# Designing a nanobody against a Nocardioides DUF2695 protein

The target was a DUF2695 domain-containing protein from Nocardioides. Its binding site combined one face of a helix with a stretch of strand and loop near the C-terminus.

Target sequence: MVEPSESECLLCFLRRAVAGDGCAHTWEHVLRFREARVPRAVGLEQRLLGVGARCDCTVLERGFWPARALWQRDLDTDELTEPTPWPGCAGVGATSARPCAHWVRRTRWDVPSGW

Starting nanobody: QVQLQESGGGLVQAGGSLRLSCAASGSISSYDDYGWYRQAPGKEREFVAGISGGGITFYADSVKGRFTISRDNAKNTVYLQMNSLKPEDTAVYYCAVDKIREYEDDGILVPVEEYWGQGTQVTVSS

Folding the sequences together gives this model.
């Protein structure tokens, strides 16, 4: 079971946790992060609904994406793609759920259609 | 508690340029996302351009390369520079803002409210 690291932001943790343990379409990983890192933030899941998330994986699919400066040109397709390998977390405060500098909030214009 | 005032519309010949302004007042911040939309007679309102709180810009395909959105956070104003105007750009142009609330207990930024200006007419004659 994946656990959040000290100073790791919510989004970097979710990326690792979903990749490693999958998404049961619940808040399982978000709740693990909250209990370990930001126990006072009892409204965290409610606020993630506000960015369009409904579960652990949709936080990333609907709410946030990597900062544009991190994107890489794919040598085979000559298109910009999300970073691989992931550069890791830029770090956040000890009691923070804020995205680290490697993440940006999605806007209404960059969320997948159908939502 | 946000008011948006568009200005800069008018009549221009095809190939000309106009610069629209959207001045925002009230409870606003640098986190807010701004968009320009337009509505021609008999058509549905359509997206034109957007700029996020972080400065990332978005454009409808029909205006890419001709229109540029920008923002001046010190003046709480968003601009739309419209170059190489065509008669099909004729419409009422609306400024809109998505208010973003910062929650300090978890640091999450959330869109909570949407506000619209009253619009400014742009007419491009051939």
């Amino acid at each position: 079971m994946v656990e959040p690291s000290e100073s790791e932001c919510l989004l970097c943790f979710l990326r690792r946790a979903v990749a490693g343990d999958g998404c049961a379409h619940t808040w399982e990983h978000v709740l693990r992060f909250r209990e370990a890192r930001v126990p006072r933030a009892v409204g965290l899941e409610q606020r993630l609904l506000g960015v369009g998330a409904r579960c652990d994986c949709t936080v990333l699919e609907r709410g946030f994406w990597p900062a544009r400066a991190l994107w890489q040109r794919d040598l085979d397709t000559d298109e910009l793609t999300e970073p691989t390998p992931w550069p890791g977390c830029a770090g956040v405060g000890a009691t923070s759920a804020r995205p680290c500098a490697h993440w940006v909030r999605r806007t209404r214009w960059d969320v997948p259609s159908g939502w | 508690q946000v008011q948006l005032q568009e200005s800069g519309g008018g009549l221009v010949q095809a190939g000309g340029s106009l610069r629209l302004s959207c001045a925002a007042s009230g409870s606003i911040s640098s986190y807010d996302d701004y968009g320009w939309y337009r509505q021609a007679p008999g058509k549905e309102r359509e997206f034109v351009a957007g700029i996020s709180g972080g400065g990332i810009t978005f454009y409808a395909d029909s205006v890419k390369g001709r229109f540029t959105i920008s923002r001046d956070n010190a003046k709480n104003t968003v601009y739309l520079q419209m170059n190489s105007l065509k008669p099909e750009d004729t419409a009422v142009y609306y400024c809109a803002v998505d208010k973003i609330r910062e929650y300090e207990d978890d640091g999450i930024l959330v869109p909570v409210e949407e506000y619209w200006g009253q619009g400014t007419q742009v007419t491009v004659s051939s």

All structures and binding changes came from a computer model's assessment of each variant's interface, not from measurement. Residues are numbered sequentially along each chain, not by an antibody scheme.

At the start, the binder's D33, Y37, F47 and F58 surrounded target W109. Binder acids formed salt bridges with target arginines: D33 with R105, D98 and E114 with R108, E102 with R98, and D105 and D106 with R47. Each design was built on, and compared with, the best so far, called the incumbent. Swaps always refer to binder residues.

Design 1. F58I in CDR2, with D105G and E114D in CDR3, scored far below the starting nanobody. F58 had rested against target W109 and D110, while the two acids had paired with target R47 and R108. The swaps removed a ring, deleted one charge and shortened the reach of another. The variant could not be placed reliably, and no single swap could be blamed.

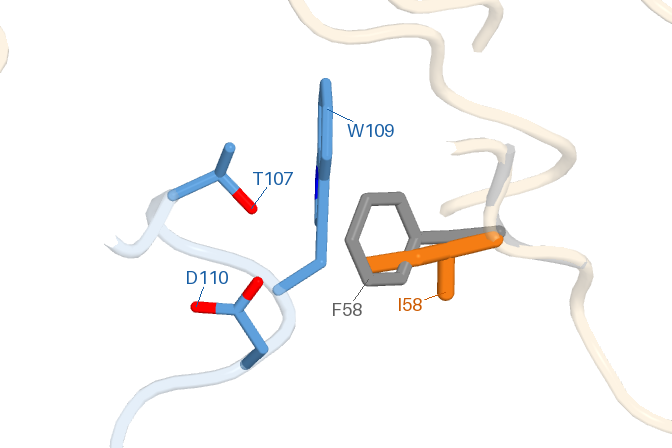
F58I near target T107, W109 and D110, with the variant overlaid on the earlier pose, the old side chain gray, the new one orange and target residues blue. Here and below, any dashes link polar atoms that lie close in one sampled model; the text follows the consensus of the predictions, so the two can differ.

Design 2. G35I in CDR1 made the modelled interaction much weaker. The glycine had only grazed target W109, and no dependable complex emerged with isoleucine. Having no side chain here may have left room for the tryptophan.

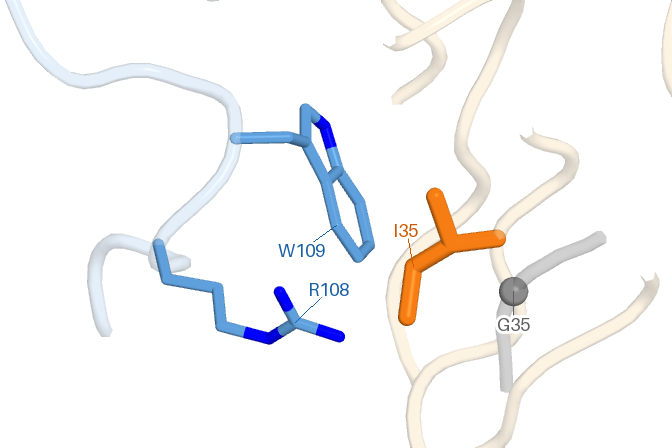
G35I beside target R108 and W109.

Design 3. With D33F in CDR1 and Y103V in CDR3, predicted affinity was far lower. D33 had paired with target R105 and touched W109, while Y103 had lain against target R47. The new binding geometry was uncertain. Phenylalanine cannot form a salt bridge and valine offers less surface than tyrosine, so either swap could have contributed.

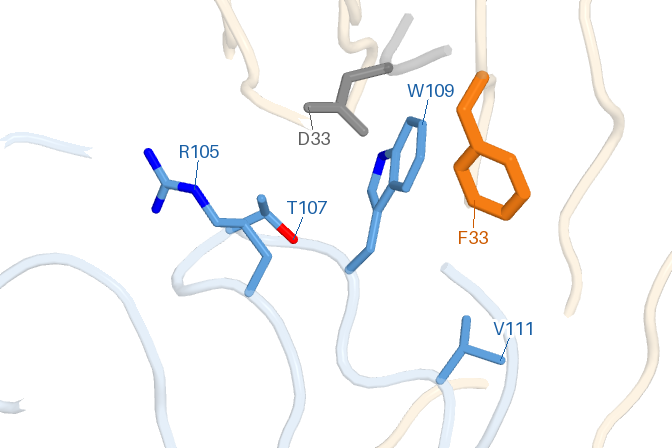
D33F among target R105, T107, W109 and V111.

Design 4. G54E in CDR2 and I100Y in CDR3 scored above the starting nanobody and were carried forward as the incumbent. Y100 kept the isoleucine's packing against target R105 and added a hydrogen bond to it. E54 brushed target V104 and R105, where glycine had made no lasting contact. Binder L109 also settled against R105, although D105 lost its bridge to target R47 and I108 left target L44. Fuller engagement of R105 plausibly explained the gain, but neither swap was tested alone.

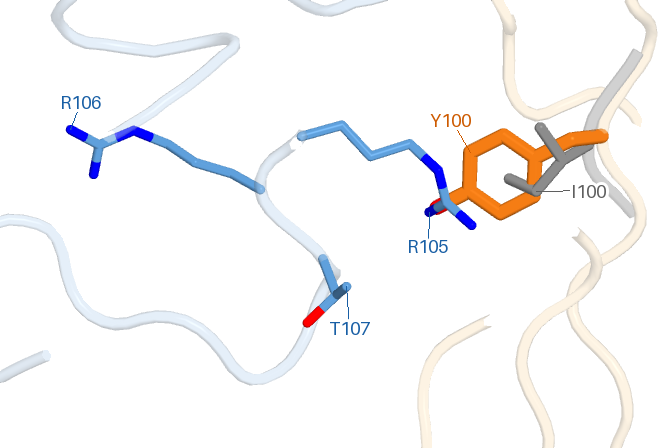
I100Y with target R105, R106 and T107.

Design 5. D33R in CDR1 scored far below the incumbent. Aspartate had bridged to target R105 beside W109, and the arginine variant had no trustworthy placement. The swap probably set two positive charges against each other. Together with design 3, this suggested a need for a small acid here.

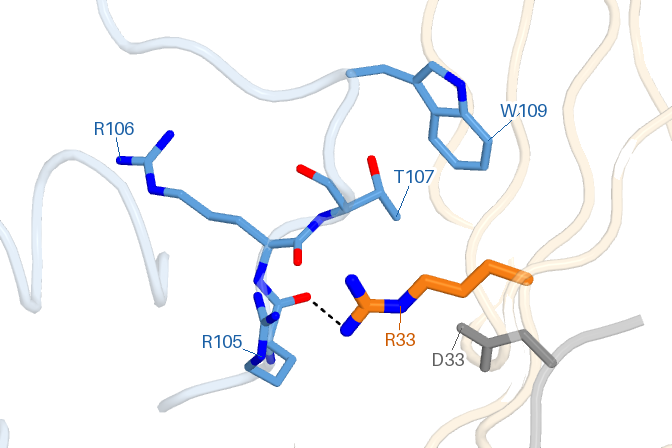
D33R near target R105, R106, T107 and W109.

Design 6. F58I, this time alone, lowered predicted affinity. Isoleucine still met target W109 but no longer reached target D110. Elsewhere, binder Y37 gained a hydrogen bond to target R108, and D105 traded contact with target A41 for its earlier R47 bridge. A flat ring seemed to cover this target loop better than a shorter, branched side chain.

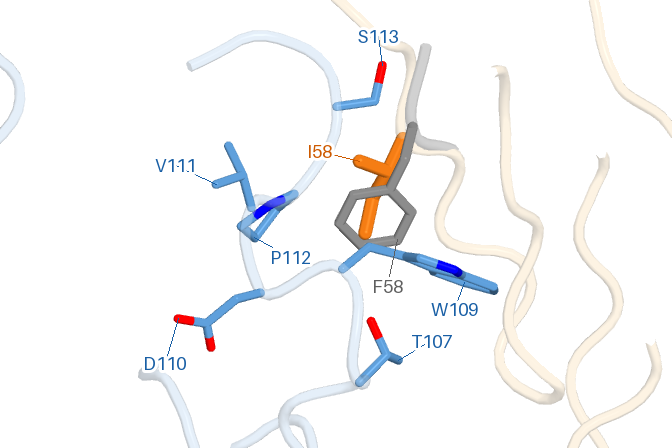
F58I alongside target T107 and W109 through S113.

Design 7. The CDR3 swaps Y103E, D105E and I108A left the modelled interaction much weaker. E103 still lay against target R47, but E105 left target A41 and merely skimmed R40 and T95. A108 only brushed target R47, where isoleucine had packed. Binder contacts with target L44, G50 and R105 were also lost, despite new ones with A41, A97 and R98. Extra negative charge apparently could not make up for the lost packing, though the swaps' effects were not separable.

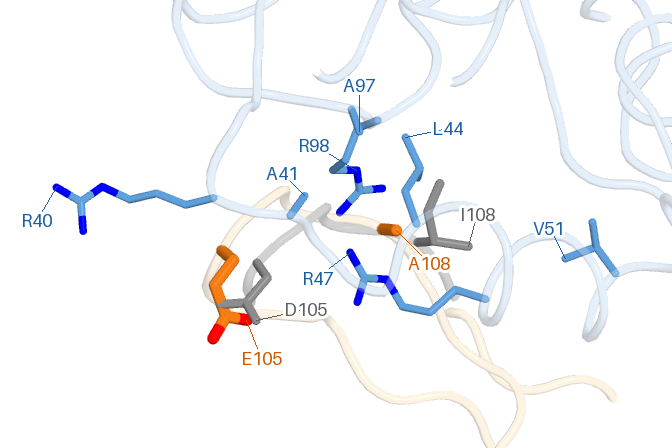
I108A and D105E with target R40, A41, L44, R47, V51, A97 and R98.

Design 8. E102Q in CDR3 scored about level with the incumbent and was not kept. The salt bridge to target R98 dwindled to a glancing contact, while binder D105 regained its bridge to target R47. Either the R98 pairing mattered little or the regained one offset its loss.

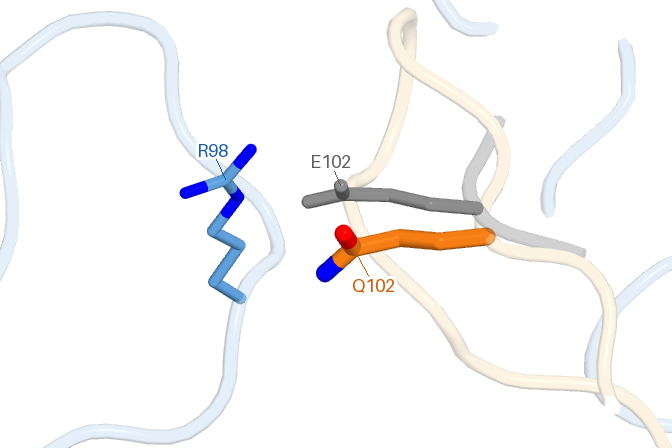
E102Q next to target R98.

Design 9. D98E in CDR3 left predicted affinity essentially unchanged, so the incumbent stayed. Glutamate formed a salt bridge with target R108, just as aspartate had. The flexible arginine presumably accommodated the longer acid.

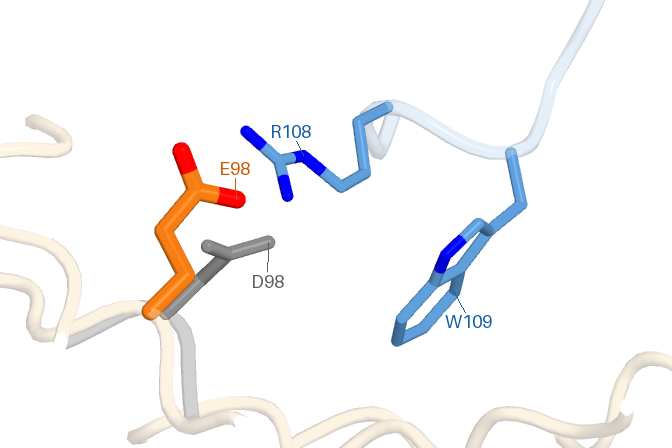
D98E beside target R108 and W109.

Design 10. F58Y in CDR2 made the modelled interaction stronger and joined the incumbent. Tyrosine kept the ring against target W109 and, while giving up D110, hydrogen-bonded to target T107 and packed against T107, V111 and P112. Read alongside F58I, this suggested that the position favored an aromatic ring, with a hydroxyl able to find a polar partner at its edge.

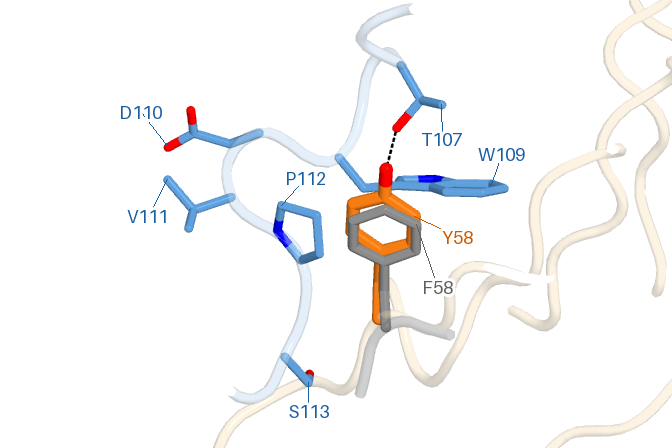
F58Y alongside target T107 and W109 through S113.

Design 11. With Y59T in CDR2, predicted affinity was about the same, and the swap was dropped. The backbone hydrogen bond to target S113 persisted, and both the new side chain and binder T57 gained hydrogen bonds to that serine. Such bonds may bring little when they merely replace bonds to water.

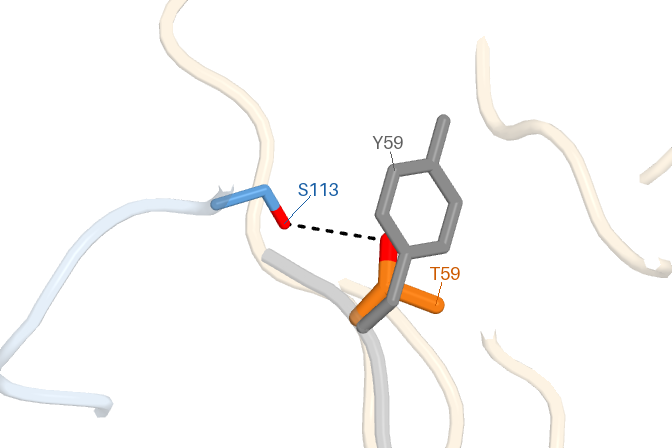
Y59T next to target S113.

Design 12. I108E in CDR3 scored far below the incumbent. Isoleucine had leaned on target R47, and the glutamate variant yielded no reliable complex. Although an acid might seem a natural partner for arginine, this position probably needed nonpolar contact with the arginine's hydrocarbon stem and the nearby helix leucines. That would also fit design 7, which included I108A.

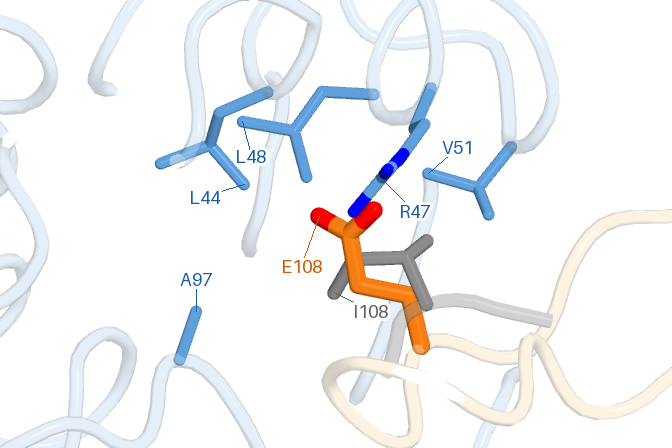
I108E among target L44, R47, L48, V51 and A97.

Design 13. G50I in CDR2 and E114Q in CDR3 gave much lower predicted affinity. Binder G50 had lightly touched target W109, and E114 had paired with target R108. Crowding of the tryptophan, as suspected for G35I, and loss of the charge were both possible causes. The variant's placement was too uncertain to say more.

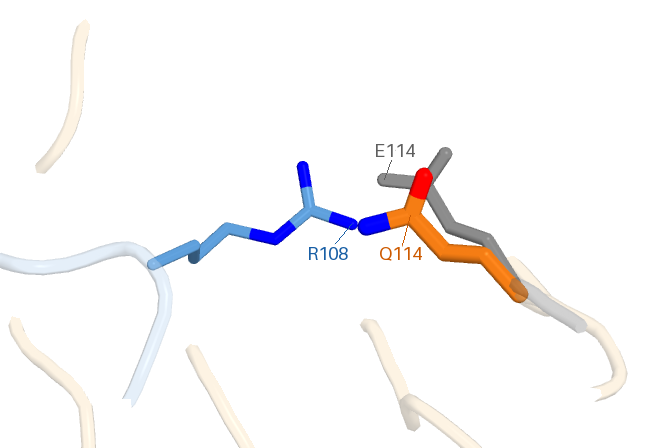
E114Q near target R108, with the variant overlaid on the earlier pose.

Design 14. With Y100N and V110W in CDR3, the modelled interaction became far weaker. N100 retained a hydrogen bond to target R105 but lost the ring's packing. W110 spread over target R47, L48 and V51, where valine had met R47 and G50. Binder L109 and P111 gained contacts, but Y31 lost its backbone hydrogen bond to target R105, Y58 its packing against T107, and I108 its hold on R47. The missing ring, the added bulk or both may have unsettled the wider interface.

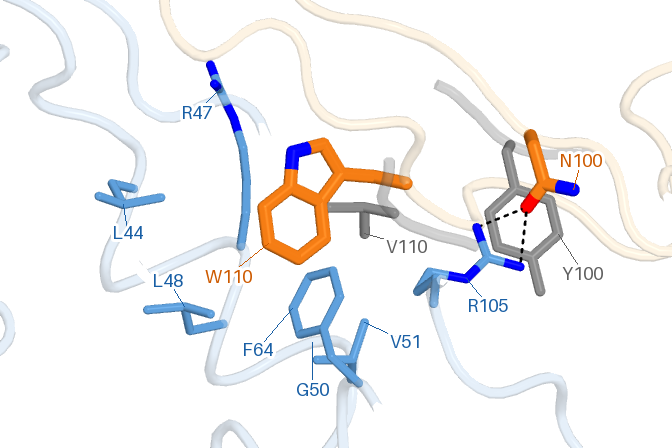
V110W and Y100N with target L44, R47, L48, G50, V51, F64 and R105.

Design 15. G55R in CDR2, with K99V and L109A in CDR3, scored above the incumbent, and all three were kept. Positions 55 and 99 had no consistent contact with the target before or after. L109 had packed against target R105, whereas alanine only grazed target V51. These contacts did not explain the gain, and no swap could be credited alone.

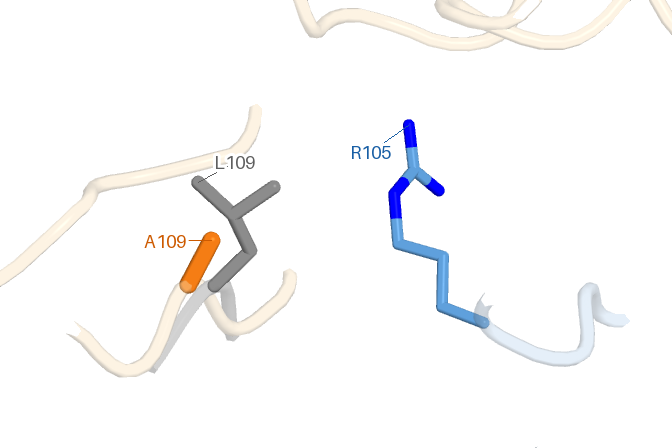
L109A with target R105.

Design 15 was the best overall and scored far above the starting nanobody, with a confidently predicted interface. It carried G54E, G55R, F58Y, K99V, I100Y and L109A.

Final nanobody: QVQLQESGGGLVQAGGSLRLSCAASGSISSYDDYGWYRQAPGKEREFVAGISGERITYYADSVKGRFTISRDNAKNTVYLQMNSLKPEDTAVYYCAVDVYREYEDDGIAVPVEEYWGQGTQVTVSS

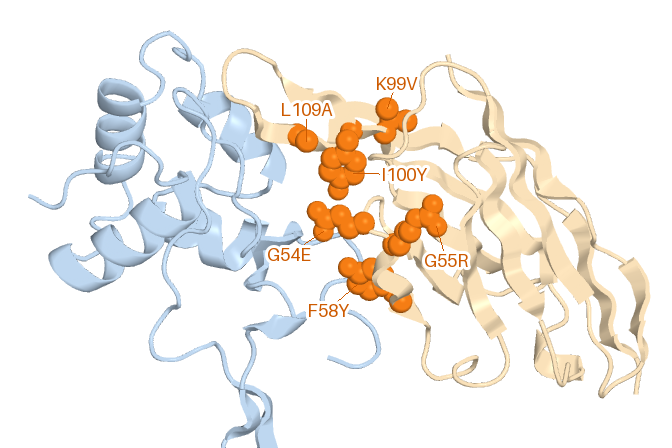
The whole final complex, with the target pale blue, the binder pale orange and side chains that differ from the start as orange spheres.

For this target, the predictions favored aromatic side chains around target W109, supplied by binder Y37, F47 and Y58. Tyrosine was the best residue tried at 58, where it also bonded to target T107. Nearby, binder I56 covered target V104, P112 and W115, while T57 and Y59 made backbone hydrogen bonds to target S113.

They also favored meeting the target's arginines with both charge and packing. Target R105 was served by aspartate at binder position 33 and probably benefited from tyrosine at 100. Target R108 accepted either acid at 98. Target R47 paired with binder D105 and D106, while Y103, I108 and V110 supplied nonpolar contact.

The predictions argued against bulk at binder G35 and possibly G50, a positive charge at 33, loss of the ring at 58, and an acid at 108, even with a target arginine close by.